The starting design is an antibody Fv that sits against a glutaredoxin-like protein from Streptomyces, with its heavy chain on an exposed loop and its light chain across the neighboring strands.

Target: MQGTLTMYSTTWCGYCRRLKSQLDREGISYVEINIEEDPQSAAFVEKANNGNQTVPTVLVVPPNGGENIVMTNPSLAQVKQALAI

Starting design: VH: DVQLQESGPSLVKPSQTLSLTCSVTGDSVTSVAWSWIRKFPGNRLEYMGYVDSDGSPSYNPSLKSRISITRDTSKNQYYLDLNSVTTEDTATYYCANRPLEYWGQGTLVTVSA VL: DIVLTQSPATLSVTPGNSVSLSCRASQSVIHLLHWYQQKSHESPRLLIKYGATRESGIPSRFRGRGRGTRFRLSINSVETEDFGMYFCQQILESPRTFGGGTKLEIK

Backbone model:
Amino acid sequence: MQGTLTMYSTTWCGYCRRLKSQLDREGISYVEINIEEDPQSAAFVEKANNGNQTVPTVLVVPPNGGENIVMTNPSLAQVKQALAI
Amino acid sequence: DVQLQESGPSLVKPSQTLSLTCSVTGDSVTSVAWSWIRKFPGNRLEYMGYVDSDGSPSYNPSLKSRISITRDTSKNQYYLDLNSVTTEDTATYYCANRPLEYWGQGTLVTVSA
Amino acid sequence: DIVLTQSPATLSVTPGNSVSLSCRASQSVIHLLHWYQQKSHESPRLLIKYGATRESGIPSRFRGRGRGTRFRLSINSVETEDFGMYFCQQILESPRTFGGGTKLEIK
């Protein structure tokens, strides 16, 4: 099964814009969730980041069926490794 | 292509251990994660747990302390052990890869005195 | 655990008509929801991945949509082979829970 990538972001986040630009340049598909518009997703990000709403936070469902992977402010290389690409 | 086949007893007495085997062909039990799912009378599905590609298990908390999922890489099989069963454990048991793309045919296990 | 509520529990339809099945999550699962079909005496079959992507070999009359807490599976022009149970499953958190199912039956 193909893996999936979700990015939790805000519209003002510079690191988020940089990561999106890198993903777009590589043709890597992702779903973006603006946590300012989605309180339950903001809570998910807080839980993943010791109570902080740190963005970008990335969720990968790996193609091999392993546990979902959550990464805070990851590099493009880390994202590609989690997607096995 | 990937095929899965459940095997084991169809009748288990209360308080005993329910033990099932899943035989996998067309893929390795070490390449991906492998799951056990059950369907109760009344069509409710329950995700029971899985064994990861490295052999590490993960269990539904509702079953912890009663469930064990293990594997034998030389036989390309993985196993379900469910301890201390009651009649409420009567269900059809399925093995499947963790993304649930490939399922076994299912085996009905009845727990009855 | 994330609870998935499917409605209706039973849906009666004449072949050729179209239907829509609902799945609602107790919290947002973003797009991380799958749909399965299970016909009588068969194993479940994956239909739709990640809210909207059809599995290979699934007819185009099956369409998934939704995000967050509300999801729908549409079947355009139901065929006789489509009758059976339909389940949604969330894959955001372990355990990857299932909905209670919708039975699609002939009217």

The structures and binding effects here are all model predictions, so experiments might show something different. Antibody residues carry H: or L: for the heavy or light chain and are numbered sequentially along each chain. Target residues have no prefix.

On the heavy side, H:Ala33 and H:Arg98 hydrogen-bond to the backbone of the loop running from Pro62 to Asn68, while H:Tyr50 bonds to Glu67. The light chain's CDR-L3 holds Asn68, and its CDR-L1 lies over Thr6, Val31, Ile33 and Val61, reaching a helix at Gln40. Both chains meet the N-terminal Met1.

Round 1 combines H:V32I, H:R98Y and L:H31Y. The variant's predicted grip on the target is tighter than before. In CDR-H3, H:Tyr98 gives up arginine's hydrogen bonds to Gly65 and Gly66 but rests against Met1, Pro63, Asn64 and Gly65. L:Tyr31 keeps histidine's contact with Val31, spreads onto Thr4 and Thr6, and hydrogen-bonds to Thr6. H:Ile32 touches Asn64 as valine did. Broader coverage may help, though no single mutation can take the credit. This becomes the running best.

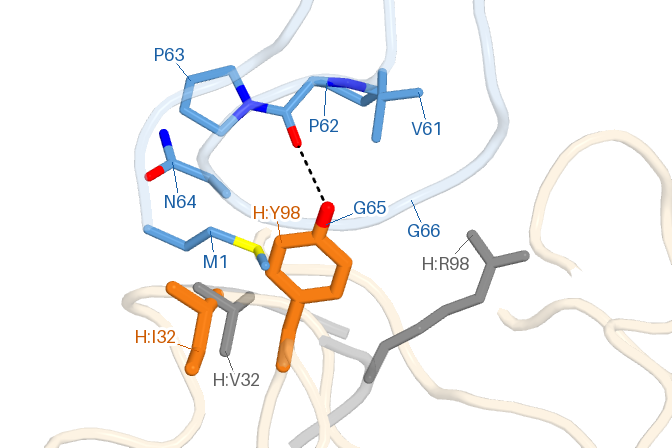
H:R98Y and H:V32I beside Met1 and Val61 to Gly66, with old side chains in gray, new ones in orange and target residues in blue. These views use one predicted model apiece and draw its polar contacts as dashes; the description keeps to bonds found in a majority of the models.

Round 2 tries H:Y98T, L:Q27T and L:Y31I. As a variant of the running best, it is predicted to bind about equally well. H:Thr98 reaches only Gly65 and L:Ile31 only Val31, while L:Thr27 grazes Gln40 as glutamine did. H:Pro99 regains Gly65 and H:Glu101 regains Met1, which may compensate. The tyrosines appear replaceable, but the running best stays.

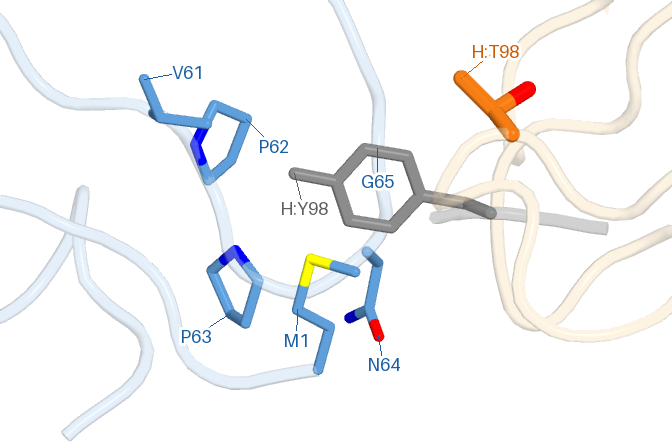
H:Y98T near Met1 and Val61 to Gly65.

Round 3 builds H:Y98R, L:Y31E and L:S94Y into the running best. The result is predicted to be a far weaker binder, and no reliable pose emerges. The mutations remove both tyrosine contact patches and L:Ser94's hydrogen bond to Glu67. Arginine was accommodated in the starting design, so suspicion falls more on a charge beside Val31 or a bulky ring beside Glu67.

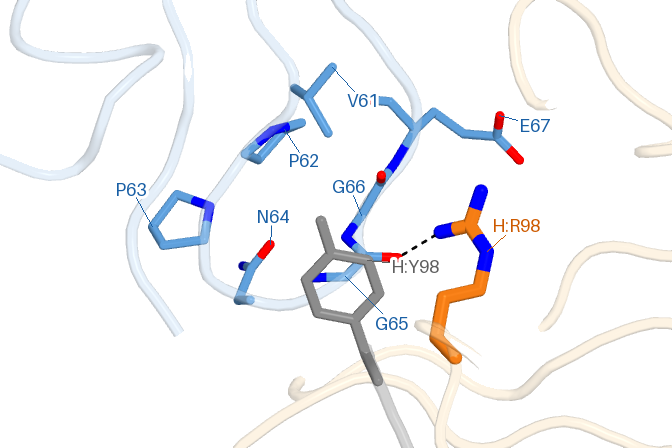
H:Y98R beside the stretch from Val61 to Glu67.

In round 4, following H:Y50A, L:Y31F and L:L32W, predicted affinity falls sharply. The complex cannot be placed with confidence, so only the old contacts offer clues. Alanine cannot reproduce H:Tyr50's hydrogen bonds to Glu67, phenylalanine lacks the hydroxyl for Thr6, and tryptophan may be too large where L:Leu32 meets Val61.

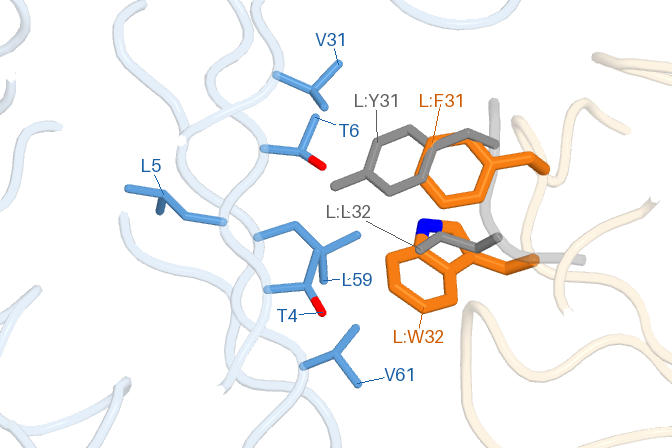
L:Y31F and L:L32W facing Thr4, Thr6, Val31, Leu59 and Val61.

Round 5 examines L:Y31L, L:L32P and L:R96H. Modelled binding is greatly diminished, again without a dependable pose. Proline could distort CDR-L1 where leucine lay against Val61, and histidine may be too short to replace L:Arg96's bond to the Gly66 backbone. Leucine at L:31 is a less obvious suspect, since isoleucine was tolerated there.

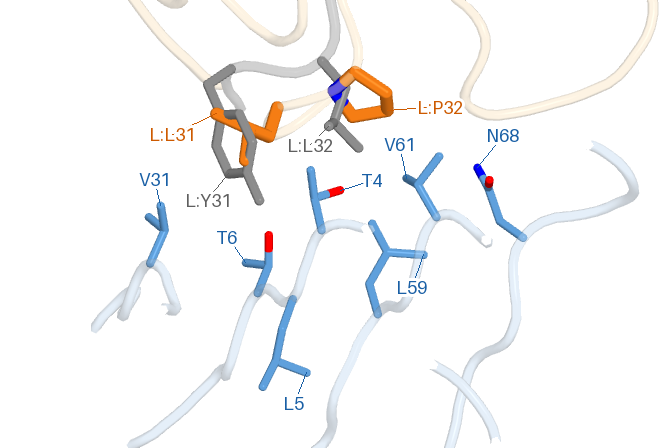
L:Y31L and L:L32P near Thr6, Val31, Val61 and Asn68.

Round 6 pairs L:L92G with L:S94Y in CDR-L3. The predicted grip is far looser, and the pose is uncertain. L:Leu92 bonded to Asn68 through its backbone, which glycine could also do, but the added flexibility may unsettle the loop. L:S94Y has now appeared in two large declines, suggesting crowding near Glu67, although it is never tested alone.

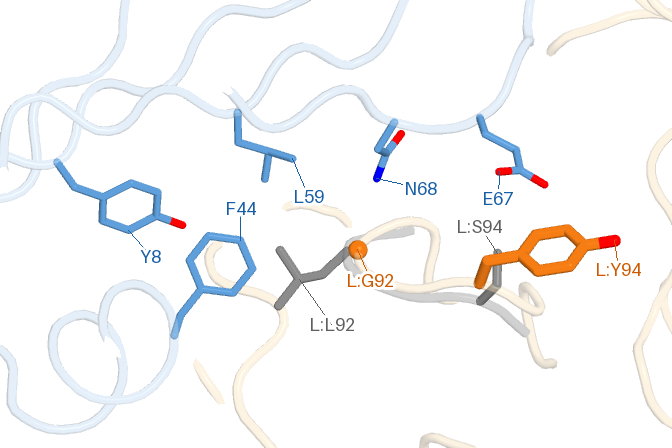
L:L92G and L:S94Y with Tyr8, Phe44, Leu59, Glu67 and Asn68.

In round 7, H:Y50I with L:R96K is computed to be a weaker binder than the running best. H:Ile50 still touches Gly66 but loses tyrosine's packing and hydrogen bonds with Glu67. L:Lys96 keeps the positive charge, yet only brushes Gly66 and Asn68, without arginine's backbone bond. Both mutations strip polar contacts from the same loop, a plausible cause of the decline.

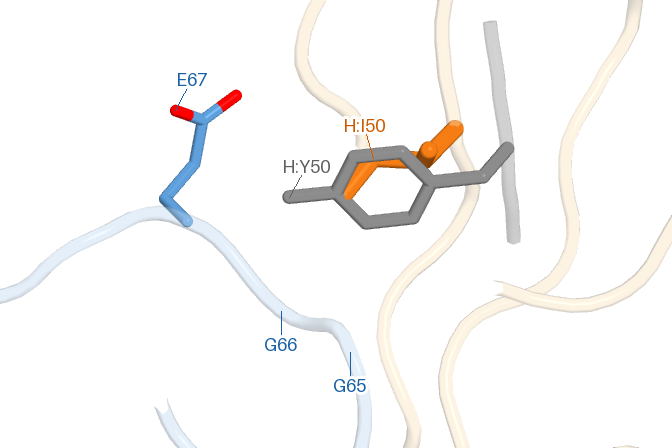
H:Y50I next to Gly65, Gly66 and Glu67.

Round 8 makes L:T53I alone, and the variant is predicted to be neither stronger nor weaker. Neither side chain at this CDR-L2 position keeps steady contact with the target, so the extra hydrophobic surface presumably has nothing to cover. The threonine stays.

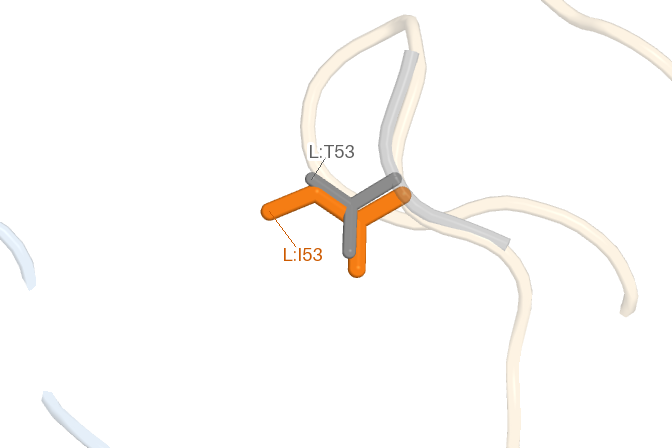
L:T53I, with no target residue close enough to be drawn.

With H:A33I, H:Y98F and L:Y31F in round 9, predicted affinity drops steeply. H:Ile33 preserves alanine's backbone bond with Asn64 and its contact with Gly65. H:Phe98 loses Pro63, and L:Phe31 retreats from Thr4 and Thr6 to Val31 alone. L:Ile30 also lets go of Thr6 and Ile33, while H:Asp52 gains a bond to Asn64. Round 2 tolerated similar losses at H:98 and L:31, so the added bulk at H:33 may be shifting the fit, but this is unproven.

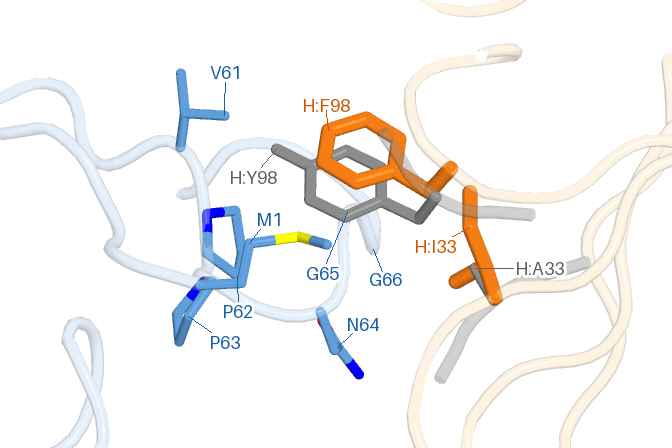
H:Y98F and H:A33I beside Met1 and Val61 to Gly66.

Round 10 examines L:S28D and L:I30P in CDR-L1. Binding is predicted to be much diminished. L:Asp28 still touches Gln40 but loses the backbone hydrogen bond. L:Pro30 abandons Thr6 and Ile33 and only skims Tyr8 and Leu59. New contacts appear, including a salt bridge from L:Arg67 to Asp38, but they apparently cannot make up for the loop's lost seat on the strands.

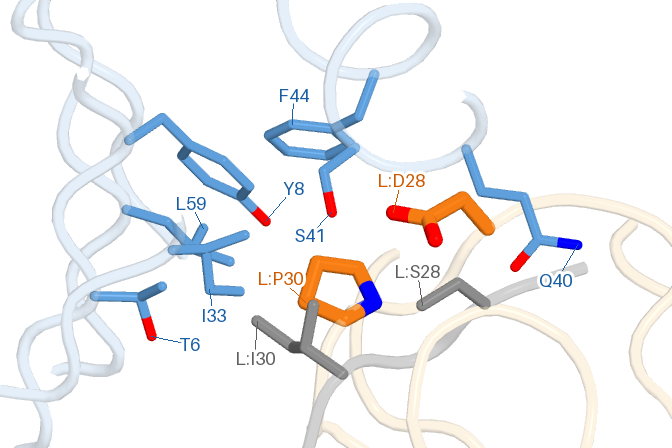
L:I30P and L:S28D near Thr6, Tyr8, Ile33, Gln40 and Leu59.

Round 11 brings H:D52N and L:L92I, and the predicted grip is tighter. L:Ile92 keeps the backbone bond to Asn68 and adds hydrophobic contact with Leu59. H:Asn52, like the aspartate before it, only brushes the loop, but it removes a negative charge in the neighborhood of Glu67. Either effect could help, and both mutations join the running best.

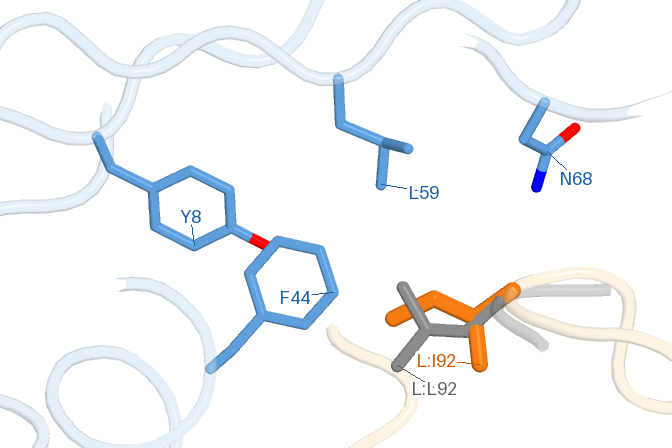
L:L92I with Tyr8, Phe44, Leu59 and Asn68.

Round 12 tests H:P99N, which is predicted to be a stronger binder than the running best. Asparagine keeps proline's contact with Met1 and adds a hydrogen bond to the Pro63 backbone. H:Tyr50, H:Asn52 and H:Tyr98 now all bond to the Gly66 backbone, while L:Arg96 releases it and H:Tyr98 leaves Met1. Removing proline's constraint may let the heavy chain settle better around the loop. The mutation is carried forward.

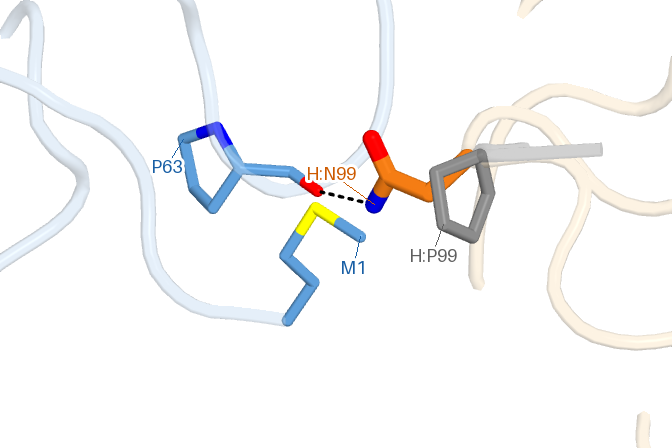
H:P99N beside Met1 and Pro63.

Round 13 builds H:E101Y from the new running best, and it is predicted to be neither stronger nor weaker. Glutamate lay against Met1 and bonded to its backbone, whereas tyrosine makes no lasting contact. That link to a probably mobile chain end seems to be worth little. The running best is unchanged.

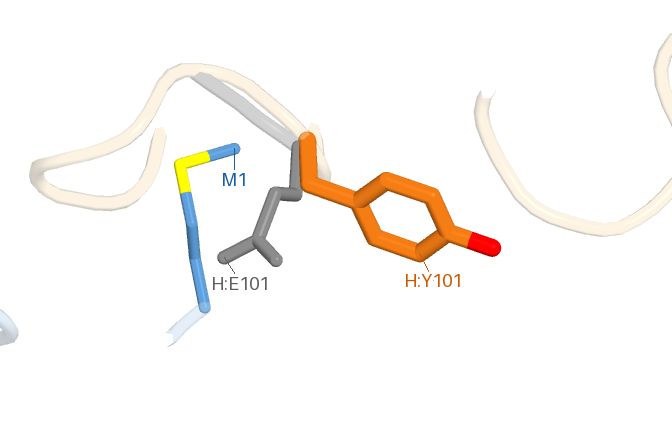
H:E101Y near Met1.

After H:N52Y, H:Y98W and L:L32W in round 14, computed affinity plunges and no trustworthy pose remains. H:Asn52 and H:Tyr98 both bonded to the Gly66 backbone, and L:Leu32 rested on Val61. Each replacement is larger, so crowding is a reasonable guess. L:L32W also featured in round 4's decline, though in neither case alone.

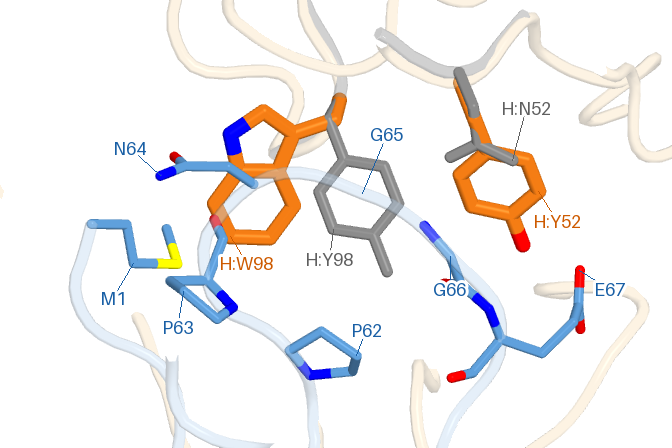
H:Y98W and H:N52Y, laid onto the earlier design's pose, with Met1 and Pro62 to Glu67.

Round 15 examines L:Q27Y, and predicted binding is essentially unaffected. Where glutamine hardly reached Gln40, tyrosine lies against it and bonds to its backbone. Meanwhile L:Ile30 loses Ile33, so a gain at the rim may be offset on the strands. The mutation is not kept.

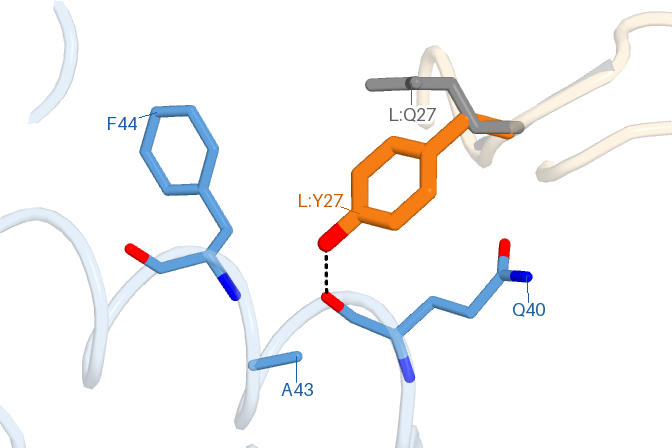
L:Q27Y beside Gln40, Ala43 and Phe44.

Round 16 combines L:I92N and L:S94R, and the predicted grip is looser. L:Asn92 retains the backbone bond to Asn68 but loses Leu59. Arginine might seem a natural partner for Glu67, yet L:Arg94 scarcely reaches it, and serine's hydrogen bond is gone. The pattern suggests a preference for a hydrophobic residue at L:92 and a small one at L:94.

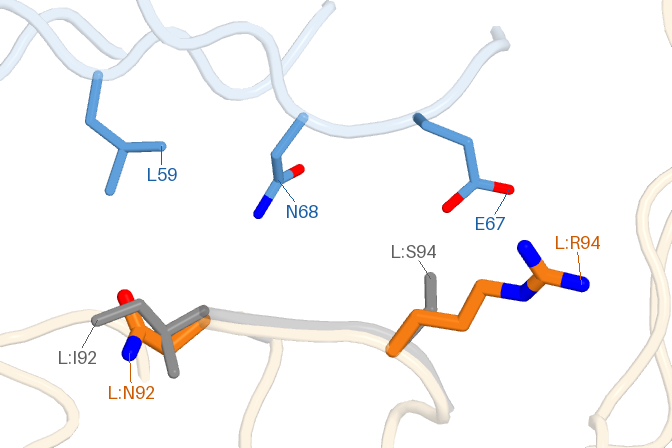
L:I92N and L:S94R with Leu59, Glu67 and Asn68.

In round 17, H:Y98F with L:K49N is predicted to bind about as well as the running best, which stays. H:Phe98 covers Pro63, Asn64 and Gly65 as tyrosine did, without the bond to Gly66. In the framework, L:Asn49 touches Met1 just as lysine did. The hydroxyl at H:98 looks dispensable, making H:Y98F a less likely cause of round 9's decline.

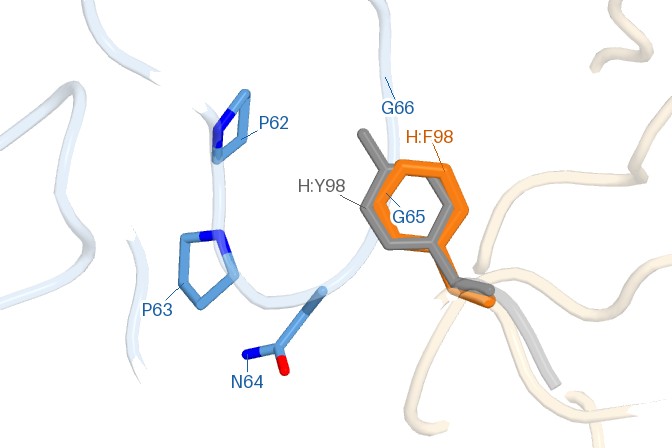
H:Y98F against Pro62 to Gly66.

Round 18 builds H:N99S and L:E93S into the running best, and the variant is predicted to be neither stronger nor weaker. H:Ser99 keeps Met1 but loses the bond to Pro63, and L:Ser93 remains as marginal to Asn68 as glutamate was. This suggests that round 12 owed more to replacing proline than to that particular bond. Neither mutation is kept.

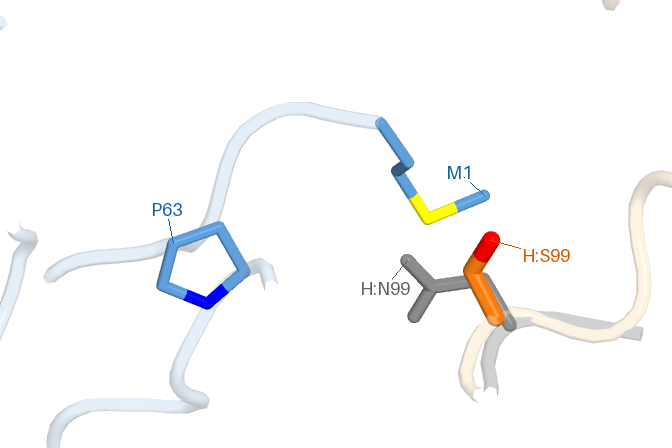
H:N99S beside Met1 and Pro63.

The overall best is the design from round 12, carrying H:V32I, H:D52N, H:R98Y, H:P99N, L:H31Y and L:L92I. It is predicted to bind far better than the starting design, with a confidently modelled interface.

Final design: VH: DVQLQESGPSLVKPSQTLSLTCSVTGDSVTSIAWSWIRKFPGNRLEYMGYVNSDGSPSYNPSLKSRISITRDTSKNQYYLDLNSVTTEDTATYYCANYNLEYWGQGTLVTVSA VL: DIVLTQSPATLSVTPGNSVSLSCRASQSVIYLLHWYQQKSHESPRLLIKYGATRESGIPSRFRGRGRGTRFRLSINSVETEDFGMYFCQQIIESPRTFGGGTKLEIK

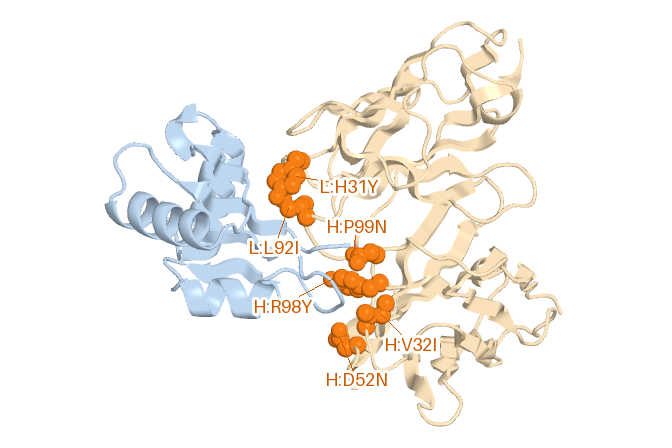
The whole final complex, with the target in pale blue, the binder in pale orange and side chains that differ from the start as orange spheres.

For this target, the predictions favor a close polar fit around the loop from Pro63 to Asn68, whose glycines leave the backbone accessible. That means tyrosine at H:50 and serine at L:94 for Glu67, arginine at L:96 for Asn68, asparagine at H:52 for Gly66, and alanine at H:33 with isoleucine at H:32 beside Asn64. At H:99 they favor a small polar residue over proline, the only gain traced to a single mutation. Tyrosine or phenylalanine suits H:98, although threonine is also tolerated in one combination.

On the strands, the predictions favor medium-sized hydrophobic side chains: isoleucine at L:30 for Thr6 and Ile33, leucine at L:32 for Val61, and isoleucine at L:92 for Leu59. Tyrosine at L:31 covers Thr6 and Val31, with isoleucine a possible alternative. Changes at L:27, L:49, L:53, L:93 and H:101 make little predicted difference.

The changes to avoid are inferred from combined mutations, so each is a caution. The predictions disfavor proline in CDR-L1, glycine or a polar residue at L:92, loss of the tyrosine at H:50, and extra bulk at H:33, H:52, L:32 or L:94.